Substitutions in a nanobody designed against bacterial ribosomal protein uS8

Target, small ribosomal subunit protein uS8: MNTDPIADFLTRVRNASSARKKVVEIPASNTKKAMTKILFEKGYISNYKFEEDDKQGVIKIALKYNPSTKTPAITKLQRISSPGLRKYSNSKELPRVLNGLGIAIVSTSKGVVTDKEARTQNIGGEVLCYVY

Starting nanobody, numbered sequentially along the chain: EVQLVESGGGLVQAGGSLRLSCAASGSTVSTNPVGWYRQAPGKQRVVVASILPNGRTLYSNSVKGRFTISRDNAKNTVYLQMNSLKPEDTAVYYCWLLDDNMRDYWGQGTQVTVSS

A model of the two together, with the target as the first chain:
């Protein structure tokens, strides 16, 4: 049993990016799908696809690399909240990751959003990870 | 140990230019976020510019269009080209690096003084 499916998601993306893979496949969940959409919208991955199977489905992620330097678009995926120690923040206390160069992904009552989106909506939540 | 050594500061007239350099050792500028902060007398240290390994940059609003951050991965060095300098740019400029453990490292700082 996977005790932290979000950490598993982040680890699979990180490992695939470090290995310079073109695509990574991850068992789906609603939270992972929402996180994938944010990574795409913020330019960290080049594309994604959700495929059905007889279980929870599969997320396919096309990883993104700088065409000149071959450097991955993702520098770091840092797990913040975990089952062993949950991390919550209100909208006013949400940190700016690298002064805005990165993002925090936050699970809120309105869904999974970025720190900027959470501040705009004046809502807080569980800080899932930092990305930069 | 991570060491950051700044150079290129000095006295310059308003409207002039300077180029700051930061040589890193004990860590790499190609794999870590790096940048420049500054601290004016009596004020807090604030970000000026930063750059990620993937090439994405951030500039404070006060320096956009005038300052350019860049790096040379082969020399393990980060640069700040400062154009159209103003007296309000007068500060100690610090090189900054964030390692894989999210630990900040700072250089000793280099003084930039812009006279009218």
């Amino acid at each position: 049993m996977n005790t932290d499916p979000i950490a598993d998601f982040l680890t699979r993306v990180r490992n695939a990016s470090s290995a310079r893979k073109k695509v990574v496949e991850i068992p789906a969940s609603n939270t992972k799908k929402a996180m994938t959409k944010i990574l795409f919208e913020k330019g960290y991955i080049s594309n994604y696809k959700f495929e059905e199977d007889d279980k929870q489905g599969v997320i396919k992620i096309a990883l993104k690399y700088n065409p000149s330097t071959k450097t991955p678009a993702i520098t770091k995926l840092q797990r913040i909240s975990s089952p062993g120690l949950r991390k919550y923040s209100n909208s006013k206390e949400l940190p700016r990751v690298l002064n805005g160069l990165g993002i925090a992904i936050v699970s809120t009552s309105k869904g999974v959003v970025t720190d900027k989106e959470a501040r705009t909506q004046n809502i807080g939540g569980e800080v899932l990870c930092y990305v930069y | 140990e991570v060491q950051l050594v700044e150079s290129g500061g000095g006295l310059v007239q308003a409207g002039g230019s300077l180029r700051l350099s930061c040589a890193a050792s004990g860590s790499t500028v190609s794999t870590n976020p790096v940048g420049w902060y500054r601290q004016a007398p009596g004020k807090q240290r604030v970000v000026v510019a930063s750059i990620l390994p993937n090439g994405r940059t951030l500039y404070s609003n006060s320096v956009k269009g005038r300052f350019t951050i860049s790096r040379d991965n082969a020399k393990n060095t980060v640069y700040l080209q400062m154009n159209s300098l103003k007296p309000e740019d007068t500060a100690v400029y610090y090189c900054w690096l964030l390692d894989d453990n999210m630990r900040d490292y700072w250089g000793q700082g280099t003084q930039v003084t812009v006279s009218s």

All structures and binding effects described here were computed, and none were measured.

1. The T57->V variant was predicted to bind the target about as well as its parent, the starting design. Binder position 57, in CDR2, only grazed target L101 with either side chain. Valine has nearly the shape of threonine, with a methyl in place of the hydroxyl, so little changed locally. Elsewhere, binder L58 lost its contact with target G100 and binder M102 its contact with target K76, at no evident cost. The parent was kept.

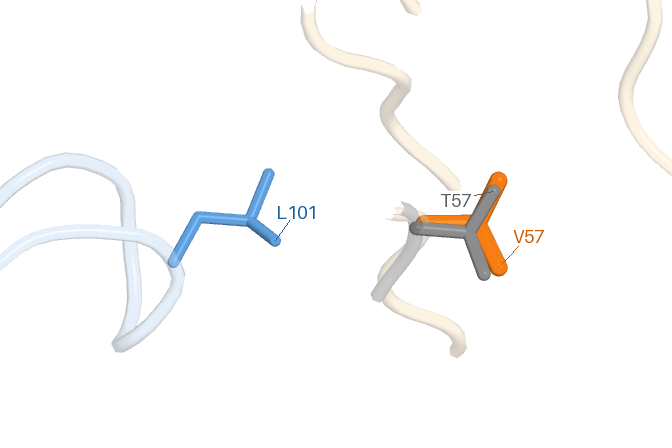
T57->V beside target L101, with the old side chain in gray, the new one in orange and the target in blue. These views use one predicted model apiece and draw its polar contacts as dashes; the text goes by what most predictions agree on, which may be fewer bonds.

2. In the computational screen, L58->S was predicted to weaken binding greatly. In the parent, this CDR2 leucine lay against the target loop of N99, G100 and L101. The serine variant could not be placed reliably on the target. A small polar side chain probably left uncovered a surface that leucine had buried, and the substitution was dropped.

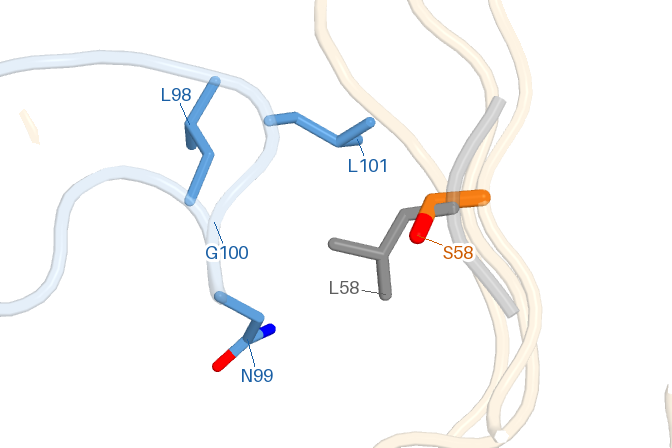
L58->S with target L98, N99, G100 and L101.

3. The CDR2 combination L52->V/R56->G/T57->A severely compromised predicted affinity. Binder L52 had rested on target L101 and Y132. Binder R56 had lain against target L101 and hydrogen-bonded to its backbone and to target Y44, while binder T57 contributed little contact. All three side chains became smaller, and no dependable binding pose emerged. The loss of nonpolar bulk and hydrogen bonds around target L101 is a plausible cause, though it cannot be assigned to one substitution. The parent stayed.

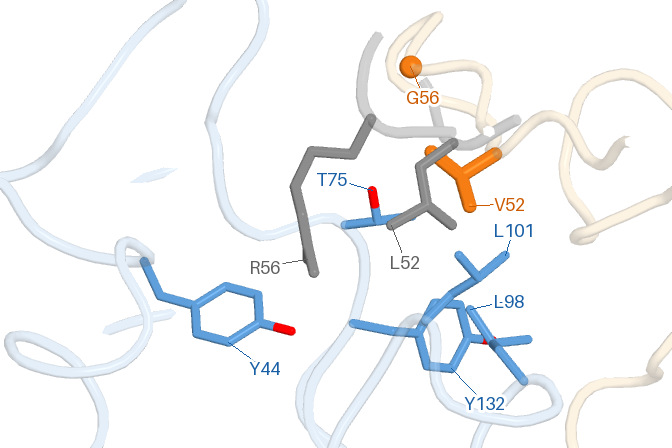
L52->V and R56->G with target Y44, T75, L98, L101 and Y132.

4. The D100->S variant was modelled as roughly the parent's equal. This CDR3 residue hydrogen-bonded to target K76 through its backbone, and serine preserved that bond. An aspartate near a lysine might look like a useful charge pair, but the result suggested that the negative charge added little. The parent was again retained.

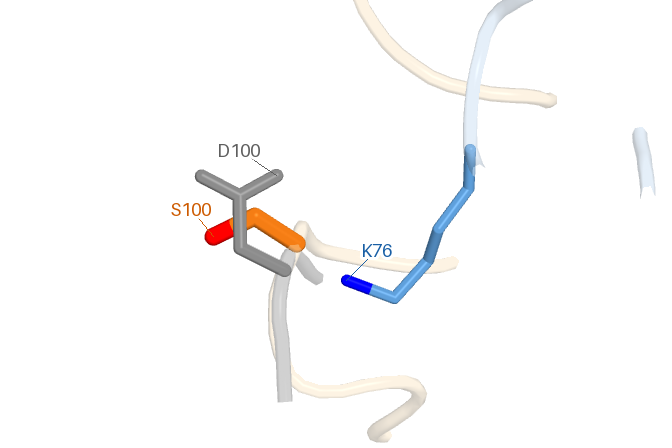
D100->S beside target K76.

5. N54->G was predicted to weaken binding sharply. The CDR2 asparagine had sat against target A73 and formed a hydrogen bond to its backbone. With glycine, the complex had no well-defined arrangement. Removing the side chain took away that attachment and may also have loosened the CDR2 turn, so the substitution was discarded.

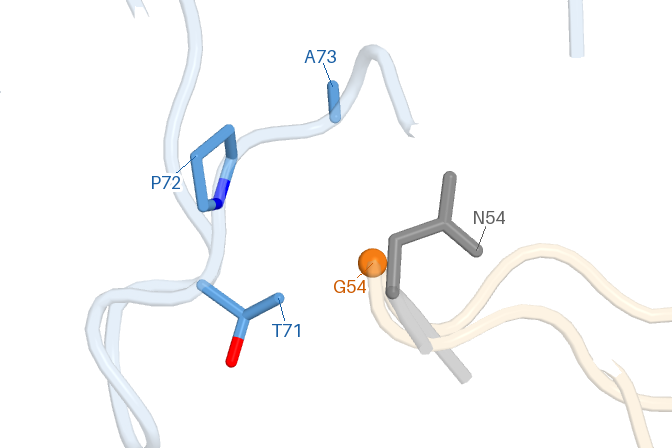
N54->G with target T71, P72 and A73.

6. S50->Y/L52->Q/M102->R caused a large fall in predicted affinity. In CDR2, S50 had just reached target L101, and L52 had covered target L101 and Y132. In CDR3, M102 had lain along target K76, Q78 and Y130. The variant gave no trustworthy pose to inspect. Tyrosine may have crowded the interface, glutamine put a polar group on a hydrophobic patch, and arginine brought positive charge near target K76. Any of these could have contributed, and none was carried forward.

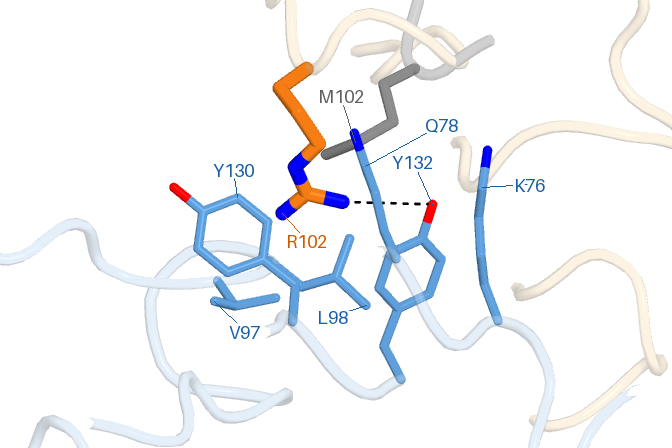
M102->R with nearby target residues, including K76, Q78, Y130 and Y132.

7. The N54->Y/L58->F/D100->S variant was a better predicted binder than the parent. Where asparagine had engaged only target A73, binder Y54 spread across target Y65, N66, P72 and A73, and its backbone hydrogen-bonded to target N66. Binder F58 kept the contacts with target N99 and L101, though not G100, and binder S100 kept the backbone bond to target K76. Binder R56 gave up its hydrogen bonds to target Y44 and the L101 backbone, and packed against Y44 instead. Since D100->S had been neutral alone, the gain probably came from one or both aromatic residues. The wider reach of Y54 was an attractive explanation, as a flat ring suits proline and tyrosine surfaces, but it was not tested in isolation. This variant became the parent.

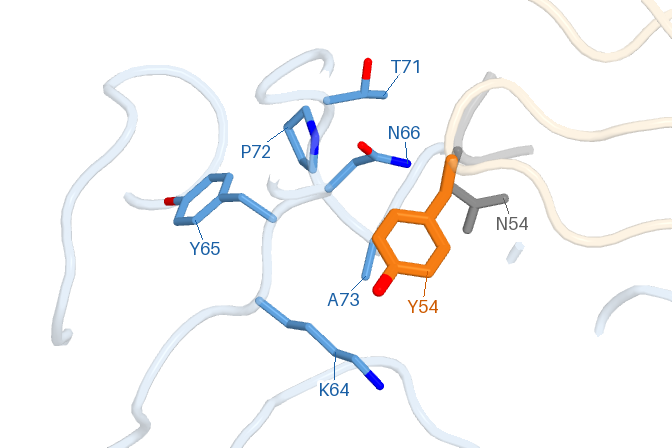
N54->Y with the target loop residues K64, Y65, N66, T71, P72 and A73.

8. On the new parent, T57->V was predicted to strengthen binding. Valine, like threonine, made only glancing contact with target L101, so the contacts did not explain the gain. The same substitution had been neutral in variant 1, which suggests that its effect depended on the surrounding residues, now including F58 next door. V57 was carried forward.

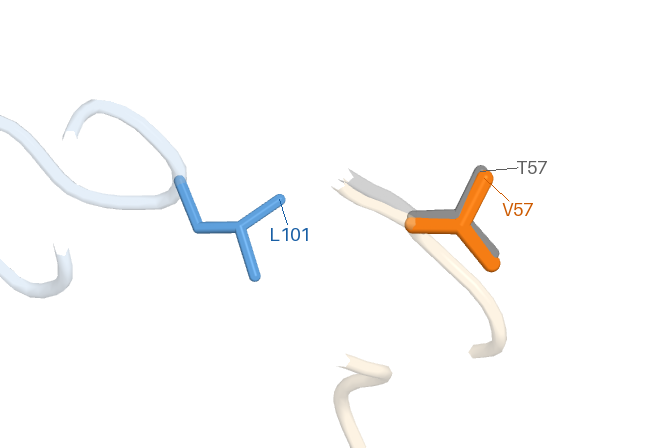
T57->V beside target L101, in the binder carrying Y54, F58 and S100.

9. P33->L/P53->K/R56->F compromised predicted affinity. In the parent, CDR1 residue P33 had packed against target L98 and Y132, and CDR2 residue P53 against target T75. Binder R56 had leaned on target Y44 and hydrogen-bonded to the backbone of target A73. The variant docked differently, with L33 at target K22, K53 at target V23, and F56 among target V23, N47, Y48, K49, K60, I61 and A62. Broad as that phenylalanine contact was, it belonged to a less favorable pose. Replacing two compact, rigid prolines may have spoiled the fit at the original site. The parent was kept.

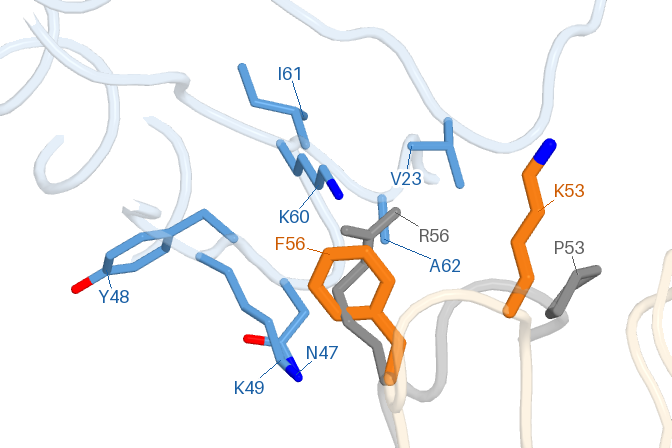
R56->F and P53->K with target V23, N47, Y48, K49, K60, I61 and A62, the old binder laid onto the new pose.

10. The S50->P/V57->I/L98->I variant was predicted to bind far more weakly than the parent. Binder P50 pressed more fully on target L101 than serine had, while I57 made no consistent contact. In CDR3, binder residue 98 moved from target Y132 to target L98. Binder R56 also lost its bond to the target A73 backbone, and binder F58 lost its contact with target N99. Proline, which lacks a backbone NH, may have distorted the strand leading into CDR2, and isoleucine branches closer to the backbone than leucine does. Their effects could not be separated, and all three substitutions were dropped.

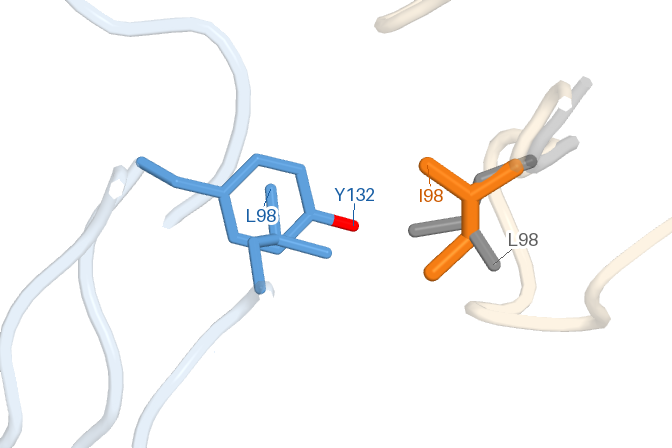
Binder L98->I with target L98 and Y132.

11. P53->T/Y54->N/F58->L was computed to weaken binding substantially. It returned binder positions 54 and 58 to their starting residues and replaced the proline that had rested on target T75. No convincing pose remained. The loss of the rings on the target loops around P72 and N99 probably mattered. However, N54 and L58 had supported a pose in the starting design, so losing P53, or pairing those residues with the later substitutions, may also have hurt. The parent stayed.

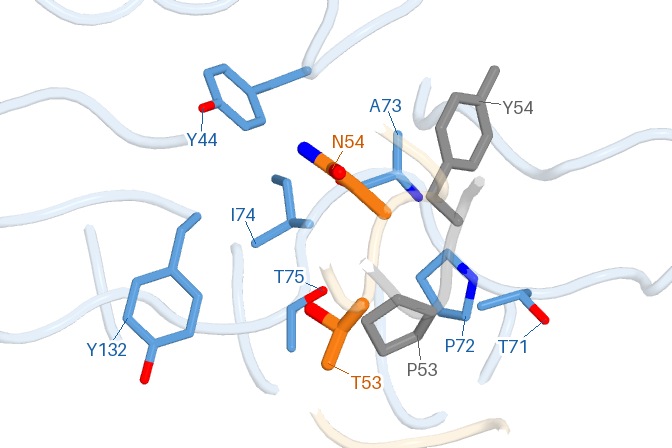
Y54->N and P53->T with target residues including P72, A73 and T75, the variant laid onto the parent's pose.

12. S50->K boosted predicted affinity. Serine, at the start of CDR2, had only brushed target L101, whereas lysine formed a hydrogen bond to target N99. Its long, flexible chain apparently reached a polar partner that serine could not, on a loop already contacted by binder F58 and framework residue V47. Tyrosine and proline had appeared here only in unfavorable combinations, so length with a hydrogen-bond donor at the tip looked more useful than simply filling space. K50 joined the parent.

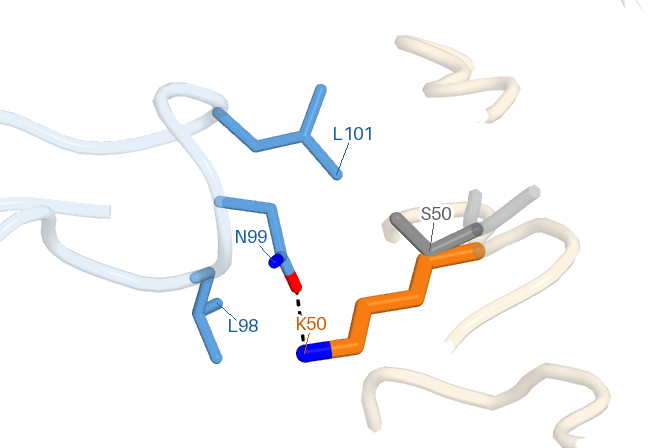
S50->K with target L98, N99 and L101.

13. The W96->Y variant was a much worse predicted binder than the parent. This tryptophan, at the base of CDR3, had packed against target L98, and tyrosine kept no stable contact with the target. Being aromatic was evidently not enough. The larger indole was probably needed to reach and cover the leucine, and W96 was retained.

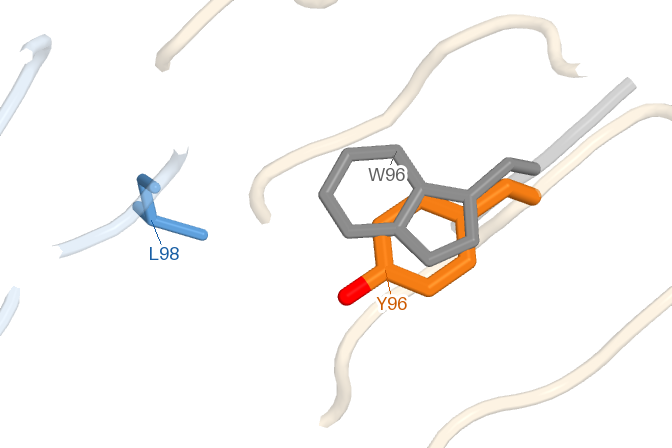
W96->Y beside target L98.

14. In the screen, Y54->N/V57->T/F58->I was predicted to weaken binding heavily. It removed the tyrosine that spanned target Y65, N66, P72 and A73, reversed the valine substitution near target L101, and replaced the ring on target N99 and L101 with a branched aliphatic side chain. The binder found no reliable position, even with K50 present. As in variant 11, losing both CDR2 rings went with losing the pose, although a third substitution again clouded the comparison. The parent was kept.

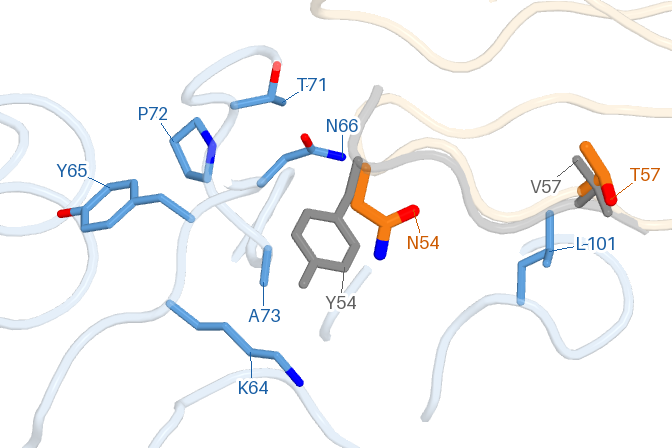
Y54->N and V57->T with target residues including Y65, N66, P72, A73 and L101, the variant laid onto the parent's pose.

15. S30->F/L52->Q/Y54->M greatly compromised predicted affinity. CDR1 residue S30 had been at the rim, just touching target T71, while binder L52 and Y54 had made central contacts. The variant adopted another pose. The F30 backbone hydrogen-bonded to target K21, Q52 lay against target E25 and bonded to its side chain and backbone, and M54 met target A16, A19 and K21. These new bonds apparently did not make up for leaving the original site. L52->Q had also been part of variant 6, consistent with a need for a hydrophobic residue over target L101 and Y132, but it was never tested alone. None of the three was kept.

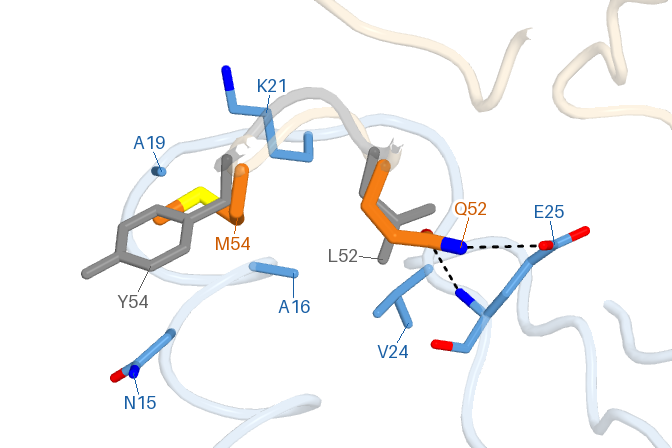
Y54->M and L52->Q with target N15, A16, A19, K21, V24 and E25, the old binder laid onto the new pose.

16. The binder L98->V variant was predicted to bind less well than the parent. The CDR3 leucine had packed on target Y132, which the shorter valine scarcely reached. Isoleucine had also lost this contact in variant 10, so leucine's length and its branching farther from the backbone both seemed to suit the position. The leucine was retained.

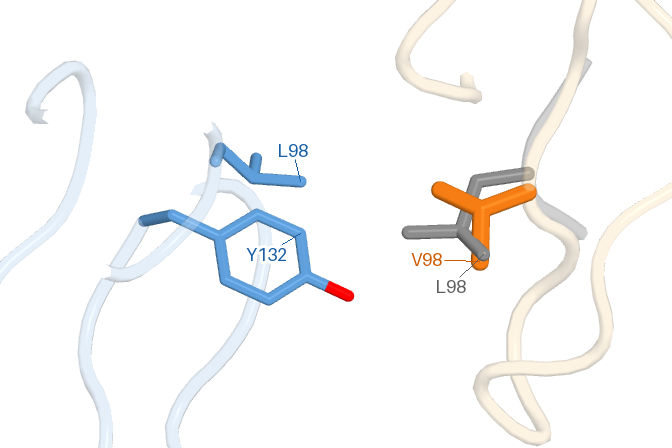
Binder L98->V with target L98 and Y132.

The best design overall was variant 12, which carried S50->K/N54->Y/T57->V/L58->F/D100->S. It was predicted to bind far better than the starting design, and its interface was modelled with confidence.

Final nanobody: EVQLVESGGGLVQAGGSLRLSCAASGSTVSTNPVGWYRQAPGKQRVVVAKILPYGRVFYSNSVKGRFTISRDNAKNTVYLQMNSLKPEDTAVYYCWLLDSNMRDYWGQGTQVTVSS

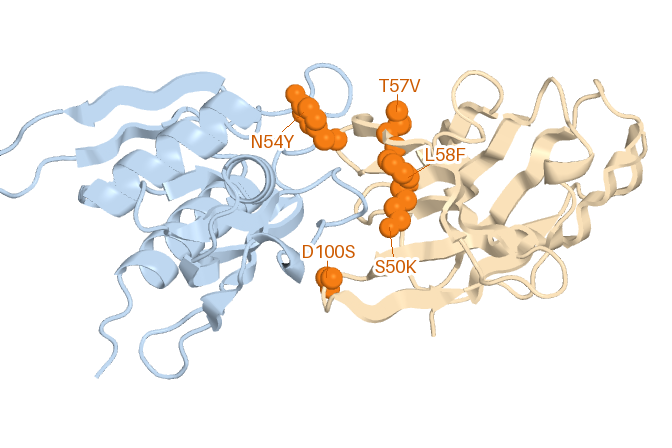
The whole final complex, with the target in pale blue, the binder in pale orange and the side chains that differ from the start as orange spheres.

For this target, the predictions favored close hydrophobic cover of L98, L101 and Y132. On the binder, that meant tryptophan at 96 and leucine at 98, along with P33, L52 and a large nonpolar residue at 58, phenylalanine in the best design. They also favored a hydrogen bond from binder K50 to target N99, and a tyrosine at binder 54 across target Y65, N66, P72 and A73, next to binder P53 on target T75. Valine at binder 57 helped only in the later background. At the target's K76 and Q78 edge, binder M102 supplied packing, and binder position 100 accepted either aspartate or serine because it bonded through its backbone.

The predictions most clearly disfavored shrinking the binder's contact residues, as with glycine at 54, serine at 58, tyrosine at 96 or valine at 98. On the weaker evidence of combined substitutions, they also argued against a polar residue at 52, proline or tyrosine at 50, replacing the prolines at 33 and 53, and giving up the rings at 54 and 58 together. New contacts gained by moving away from this site were not predicted to be worth the trade.